Nanobody mutations against a haloacid dehalogenase-type hydrolase

A protein surface that mixes charged helices, an exposed strand and hydrophobic patches poses a chemical problem: a binder must cover the greasy parts while replacing the water it strips from the polar ones. Here that surface belonged to a haloacid dehalogenase-type hydrolase from Bacteroidales. All structures and binding effects below were predicted by computation, and none was measured.

Target sequence: MIKNLLFDLGGIFMTLCRANSVRRFQALGVERADDLLDAYTQNGIFLEVEEGKISAQTFCQRLGELAHRRVSYAEAEDAWLGFITDVPQYKLDYLLTLRRRGYRIDILSNTNPFILGWARSPRFSPDGHGLTHYVDHIYASYELGCVKPGEEIFRKALQQGELKPEETLFIDDSKKNVEQGDRMGLHTLWVENGGDFRPELEAVLKVSGLEAEVNS

Starting nanobody: QVQLVESGGGSVQAGGSLRLSCAASGRTDIPLSMAWFRQAPGKERENVAVINLSSGRTYYAESVKGRFTISRDNAKNTVYLQMNSLKPEDTAVYYCAAAKYTFNYWVASDPYAYWGQGTQVTVSS

Computed backbone of the complex, before any changes:
Amino acid sequence: MIKNLLFDLGGIFMTLCRANSVRRFQALGVERADDLLDAYTQNGIFLEVEEGKISAQTFCQRLGELAHRRVSYAEAEDAWLGFITDVPQYKLDYLLTLRRRGYRIDILSNTNPFILGWARSPRFSPDGHGLTHYVDHIYASYELGCVKPGEEIFRKALQQGELKPEETLFIDDSKKNVEQGDRMGLHTLWVENGGDFRPELEAVLKVSGLEAEVNS
Amino acid sequence: QVQLVESGGGSVQAGGSLRLSCAASGRTDIPLSMAWFRQAPGKERENVAVINLSSGRTYYAESVKGRFTISRDNAKNTVYLQMNSLKPEDTAVYYCAAAKYTFNYWVASDPYAYWGQGTQVTVSS
């Protein structure tokens, strides 16, 4: 019986465009941003900030070294937010519906202080709410000190949330992350970046023995 | 888009064997699990066997356990159902299905988004 829904954030509730963020970092002077940014797991200082090995402040300092200029927090934030093209309200409203049906809604995200800081703010949703309005708990890579698809981040999230793997459905748009979730004993559902996952999720919930309230 | 094509169906005497194949084409990286379902005339479609394409874990309906074996050849994007000790009650149209879901609930068809057209298996007494 599935009781817990453990969602990725990027690609699920935020429609992602890596190329736009690459262009914004390049405009700041980071010519090799294409080599450093990835849709799922970053490289170099971009990975270090998502692993929590460096602070947002240190990231900006190191970014300035790469760009051969000072880079402000606001400039770095704007470049990171280039990843995000859309935050569909209907997906967020659906989370509220799932919570009213008795599901626990948690987030497991490879993210950084710039993106998650924005996501927690009223600027996140089109109707003016931060992410915490829609979800029960957030497990962020930079706060846990590790990233998906590593085993450790899943183990820490399951432990901190007191989540039973056999009662938890992990939903992610990265096949490597989904495969790791499967190895951890989670139920898994792979979805496409920006896709409407609701029909697929309702089909899974129907077979878990919990009644789905959204009928298509 | 994933296309699934079954083959290997036919007629056989009770106690005999058949091997079904399901070849996947198109976006063969989409499925996380594949399954065989069957539907006898006047009955609901039922799960027969499931395989997790990553781990190789398998599940079987109680009615076929010990007689049927599901397997995969990832290089050929093909899943097989080896059916031994066939009985007349195994007579059905057999369907191959695929899902973006890894299973703990193998009996229901709802999570399977991709289906083949089916292949007839007839077991005569």
């Amino acid at each position: 019986m599935i009781k817990n829904l453990l969602f990725d954030l990027g690609g699920i509730f935020m429609t992602l465009c890596r190329a736009n963020s690459v262009r914004r970092f390049q405009a700041l002077g980071v010519e090799r941003a294409d080599d450093l940014l990835d849709a799922y797991t970053q490289n170099g200082i971009f990975l270090e900030v998502e692993e929590g090995k460096i602070s947002a402040q240190t990231f900006c300092q190191r970014l300035g070294e790469l760009a051969h200029r000072r880079v402000s927090y606001a400039e770095a934030e704007d470049a990171w937010l280039g990843f995000i093209t859309d935050v569909p309200q209907y997906k967020l409203d659906y989370l509220l519906t799932l919570r009213r049906r008795g599901y626990r809604i948690d987030i497991l995200s490879n993210t950084n202080p710039f993106i998650l800081g924005w996501a927690r703010s009223p600027r996140f949703s089109p109707d003016g709410h931060g992410l915490t309005h829609y979800v029960d708990h957030i497990y962020a890579s930079y706060e846990l000190g590790c990233v998906k698809p590593g085993e450790e981040i899943f183990r820490k999230a399951l432990q901190q949330g007191e989540l039973k793997p056999e009662e938890t459905l992990f939903i992610d748009d990265s096949k490597k992350n989904v495969e790791q979730g499967d190895r951890m004993g989670l139920h898994t559902l792979w979805v496409e970046n920006g896709g409407d996952f609701r029909p697929e999720l309702e089909a899974v919930l129907k077979v878990s023995g919990l009644e789905a309230e959204v009928n298509s | 888009q994933v296309q699934l094509v079954e083959s290997g169906g036919g007629s056989v005497q009770a106690g005999g064997s058949l091997r079904l194949s399901c070849a996947a084409s198109g976006r063969t990286d989409i499925p996380l699990s594949m399954a065989w379902f069957r539907q006898a005339p006047g009955k609901e479609r039922e799960n027969v066997a499931v395989i997790n394409l990553s781990s190789g874990r398998t599940y079987y309906a109680e009615s076929v356990k010990g007689r049927f074996t599901i397997s995969r050849d990832n290089a050929k994007n093909t899943v097989y159902l080896q059916m031994n000790s066939l009985k007349p009650e195994d007579t059905a149209v057999y369907y191959c299905a695929a899902a973006k879901y890894t299973f703990n609930y193998w009996v229901a068809s709802d999570p399977y988004a991709y289906w083949g057209q089916g292949t007839q298996v007839t077991v005569s007494s």

Numbering ran sequentially along each chain and followed no antibody scheme. Of the nanobody's binding loops, CDR1 lay against target Lys175, Val178 and Trp190, and CDR2 met the helical Asp182. CDR3 paired its backbone with the target strand at Thr188 and Trp190. Each candidate was compared with the template, the best design so far, from which it was made.

1. L32Q and K100W changed two loops together. Binder Leu32 had rested on target Lys175 and Val178, while Lys100 had packed and paired backbones with Trp190 and formed a salt bridge to Glu200. The modelled interface deteriorated, and no reliable pose emerged. Lost hydrophobic packing, lost charge pairing or both may have been responsible.

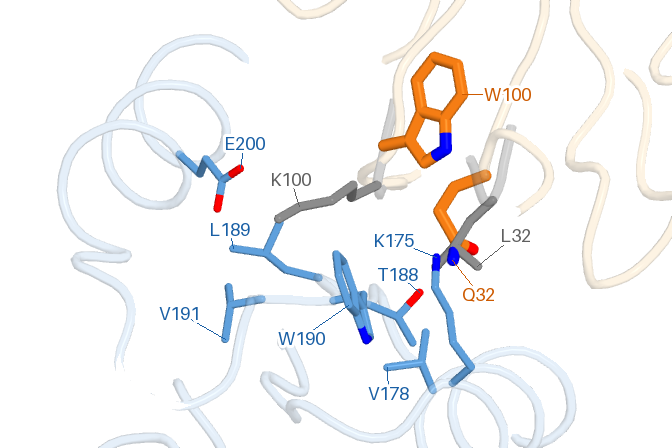
K100W and L32Q with target Lys175, Val178, Trp190 and Glu200, showing old side chains in gray, new ones in orange and target residues in blue. These views use one predicted model apiece and draw its polar contacts as dashes; some don't hold up in repeat predictions, and the text doesn't count them.

2. P31D replaced a CDR1 proline that had only grazed target Lys175. The model deteriorated, leaving the aspartate's placement uncertain. So faint a contact explained little, but proline's ring may have held the loop in shape.

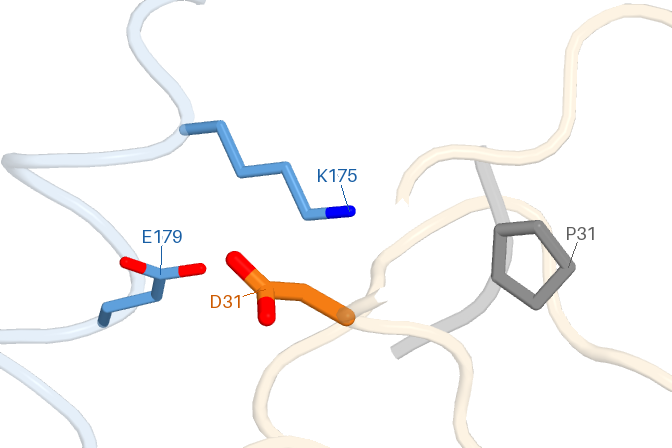
P31D laid onto the template's pose, beside target Lys175 and Glu179.

3. R27D and D29I also lay in CDR1. Arg27 had lacked a steady partner, and Asp29 had made a backbone hydrogen bond to target Lys175. The predicted interface deteriorated, so the starting design remained the template. Without a dependable pose, the cause could not be traced to either mutation.

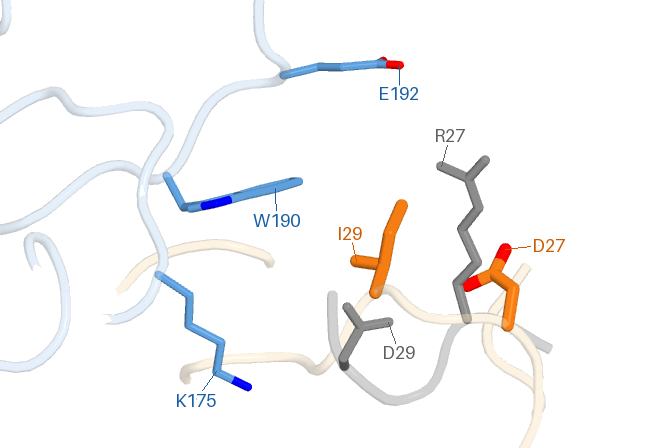
D29I and R27D near target Lys175, Trp190 and Glu192.

4. K100R exchanged the CDR3 lysine that had contacted target Trp190 and Glu200. The modelled interface improved, and this candidate became the template. Arginine kept those contacts, added a hydrogen bond to the Trp190 backbone, packed against Val191 and Glu192, and formed a salt bridge with Glu192. Its broad, flat guanidinium group probably suited this aromatic and acidic patch. Binder Val107 also gained contact with target Val207.

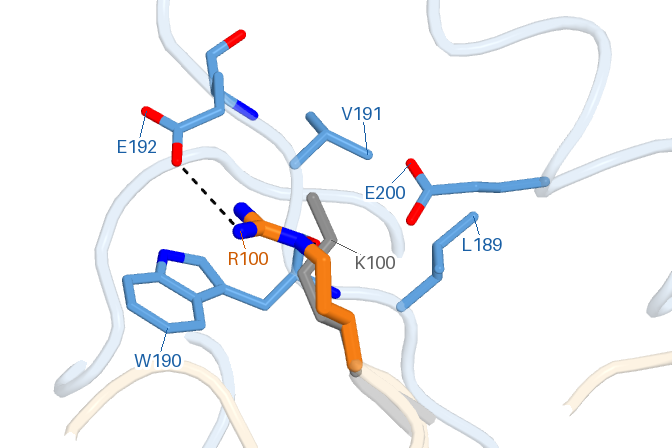
K100R with target Trp190, Val191, Glu192 and Glu200.

5. P31N and Y105H replaced the proline near target Lys175 and a CDR3 tyrosine that had leaned on target His187 and Glu211. A large deterioration followed, with no trustworthy pose. A looser CDR1 or poorer coverage by the smaller ring could have contributed.

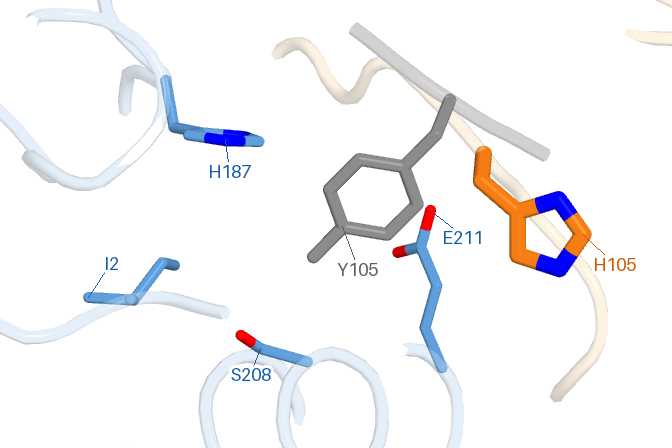
Y105H among target Ile2, His187, Ser208 and Glu211.

6. N104S shortened a CDR3 asparagine that had hydrogen-bonded to the backbone of target Gly185. The modelled interface deteriorated, and the binder could not be placed with confidence. Serine, though polar, may have been too small to fill the position.

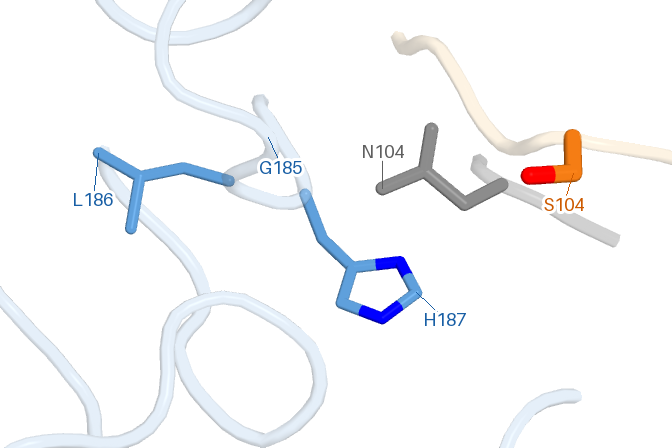
N104S beside target Gly185, Leu186 and His187.

7. S55T was combined with R100N. In CDR2, Ser55 had brushed target Asp182, whereas binder Arg100 had engaged target Trp190, Val191, Glu192 and Glu200. The prediction deteriorated sharply and gave no reliable pose. A short amide plausibly covered Trp190 poorly, although the threonine's share was unknown.

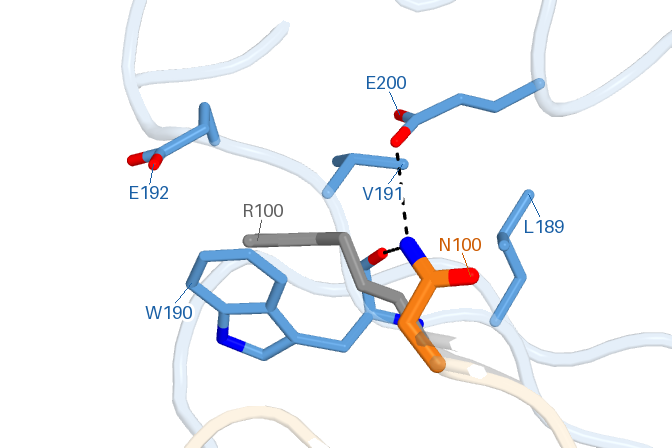
R100N with target Trp190, Glu192 and Glu200.

8. R100H put a ring in place of the same arginine, which had bridged target Glu192 and Glu200. This improved the modelled interface and was carried forward. Histidine lost the salt bridges but kept the backbone pairing and packing with Trp190, and it lay against and hydrogen-bonded to Glu200. Binder Asn104 and Val107 gained packing against target His187 and Glu211, respectively. A flat hydrogen-bond donor that covered Trp190 apparently mattered more than a full charge.

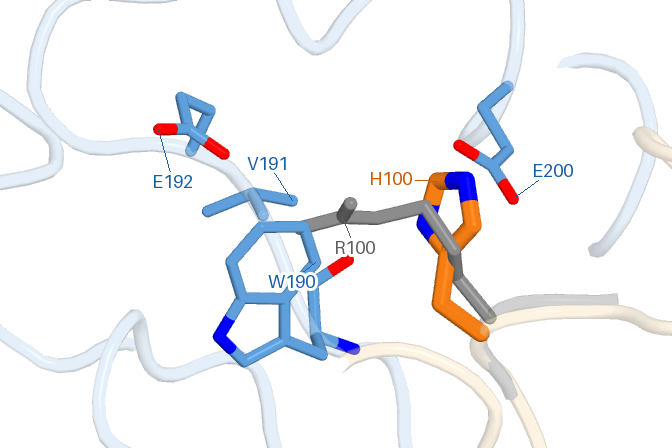
R100H with target Trp190, Val191, Glu192 and Glu200.

9. S55H enlarged the CDR2 serine at the edge of target Asp182. The modelled interface deteriorated, even though histidine hydrogen-bonded to Asp182 and rested against target Arg183. These contacts did not explain the result; perhaps the ring strained the loop's turn.

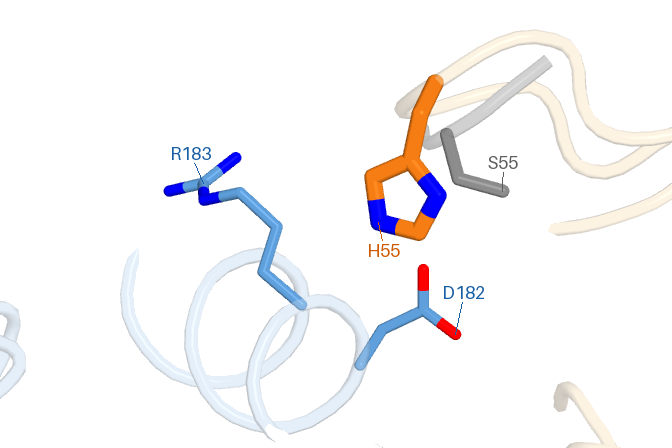
S55H beside target Asp182 and Arg183.

10. N104V removed the asparagine that had hydrogen-bonded to target Gly185 and, through its backbone, to His187, against which it also packed. The model deteriorated. Valine kept only the packing, and binder Tyr105 lost its own contact with His187. The missing hydrogen bonds likely outweighed a salt bridge gained between binder Asp110 and target Lys206.

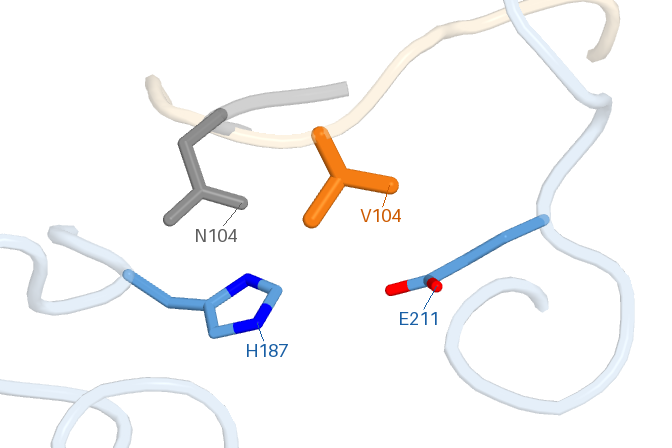
N104V near target His187 and Glu211, with the template laid onto the new pose.

11. N52S and F103L trimmed two side chains. Asn52 in CDR2 had hydrogen-bonded to target Asp182, and Phe103 in CDR3 had covered target His187, Val204 and Val207. The predicted interface improved, and both mutations were kept. Ser52 preserved its bond, while Leu103 retained only His187. Binder Ser54 gained hydrogen bonds to target Arg183 and the Glu179 backbone, and target Asp182 acquired one from the binder's Ser55 backbone while losing one from Thr102. CDR2 may have seated more closely, but neither mutation was tested alone.

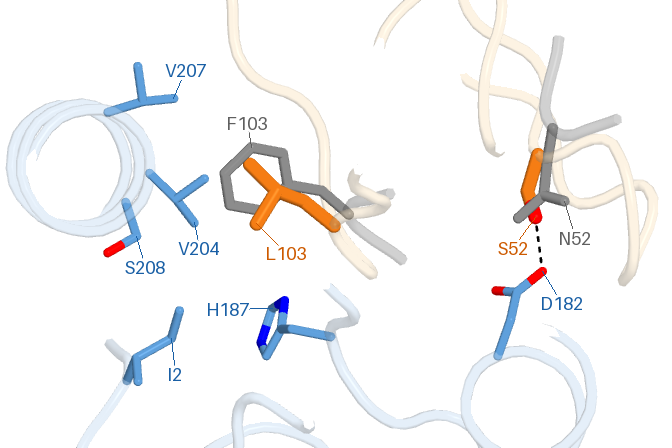
F103L and N52S with target Asp182, His187, Val204 and Val207.

12. S55G accompanied N104T. Binder Ser55 had by now bonded to target Asp182, and binder Asn104 had contacted Glu166, Gly185 and His187. Together they improved the model and entered the template. Gly55 scarcely reached Asp182, while Thr104 kept the hydrogen bonds to His187 and packed against it and Leu186. In CDR1, Arg27 formed a salt bridge with target Glu192, and Thr28 and Pro31 engaged target Lys175, although binder Asp29, Leu32 and Ser54 each lost a contact. Threonine may have combined the bulk that serine lacked with the polarity that valine lacked, though glycine could also have eased the CDR2 turn.

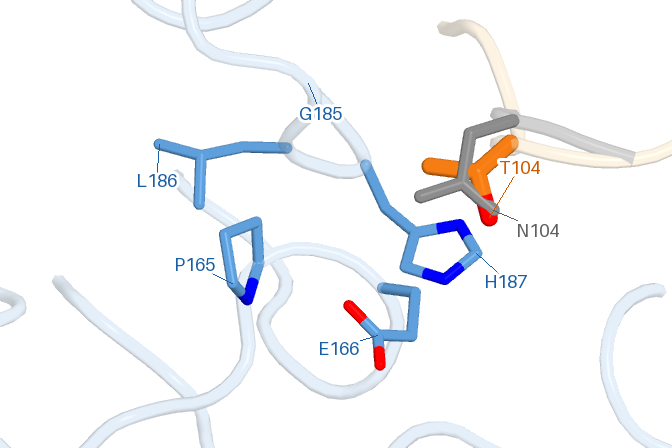
N104T among target Glu166, Gly185, Leu186 and His187.

13. L53Q replaced a CDR2 leucine that had packed against target Val178 and Asp182 and bonded to the latter through its backbone. The modelled interface improved, giving a new template. Glutamine hydrogen-bonded to target Thr188, and binder Ser54 settled against target Glu179. A flexible amide probably matched these partly polar surroundings better than a hydrocarbon.

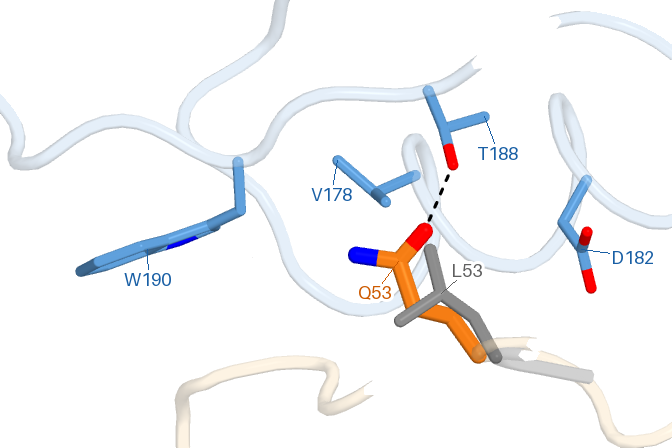
L53Q with target Val178, Asp182, Thr188 and Trp190.

14. Q53H substituted a ring for the glutamine that had reached target Thr188. The prediction deteriorated greatly, and no dependable pose remained. Histidine was presumably too rigid to place its polar atoms as glutamine had.

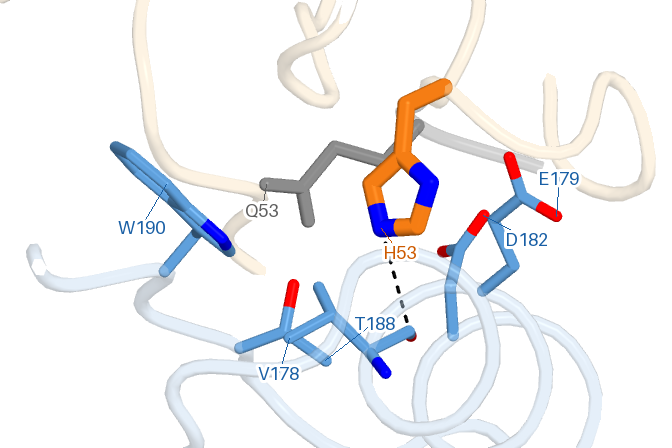
Q53H with target Val178, Glu179, Asp182 and Thr188.

Candidate 13 was the best overall, with a confidently predicted interface that ranked far above the start. It carried N52S, L53Q, S55G, K100H, F103L and N104T.

Final sequence: QVQLVESGGGSVQAGGSLRLSCAASGRTDIPLSMAWFRQAPGKERENVAVISQSGGRTYYAESVKGRFTISRDNAKNTVYLQMNSLKPEDTAVYYCAAAHYTLTYWVASDPYAYWGQGTQVTVSS

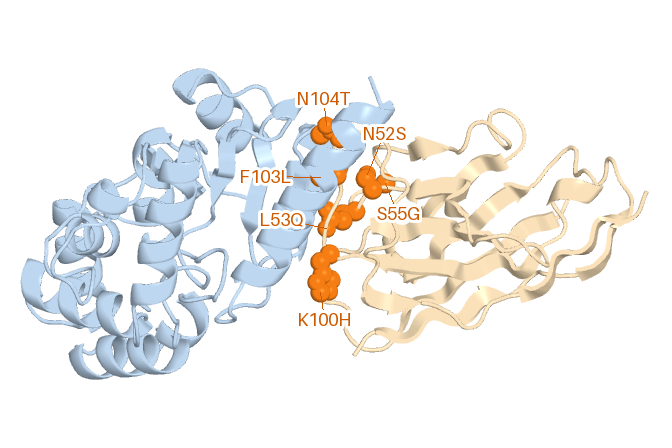
The final complex, with the target in pale blue, the binder in pale orange and side chains that differ from the start as orange spheres.

The predictions favored a binder whose CDR3 paired backbones with the target strand, His100 with Trp190 and Thr102 with Thr188. Position 100 did best with a flat side chain that both covered Trp190 and hydrogen-bonded to Glu200. Binder Leu103, the branched polar Thr104 and the aromatic Tyr105 surrounded target His187, while Tyr101 and Val107 covered target Val204 and Val207. In CDR2, the favored arrangement set Ser52, Ser54 and the positive Arg57 around target Asp182, with a flexible amide at 53 and a very small residue at 55. In CDR1, Ile30 and Pro31 supplied hydrophobic contact with target Trp190, and Arg27 paired with target Glu192.

Single mutations argued against aspartate at binder position 31, histidine at 53 or 55, and serine or valine at 104. Tryptophan or asparagine at 100 and histidine at 105 were disfavored less certainly, because each came with a second mutation.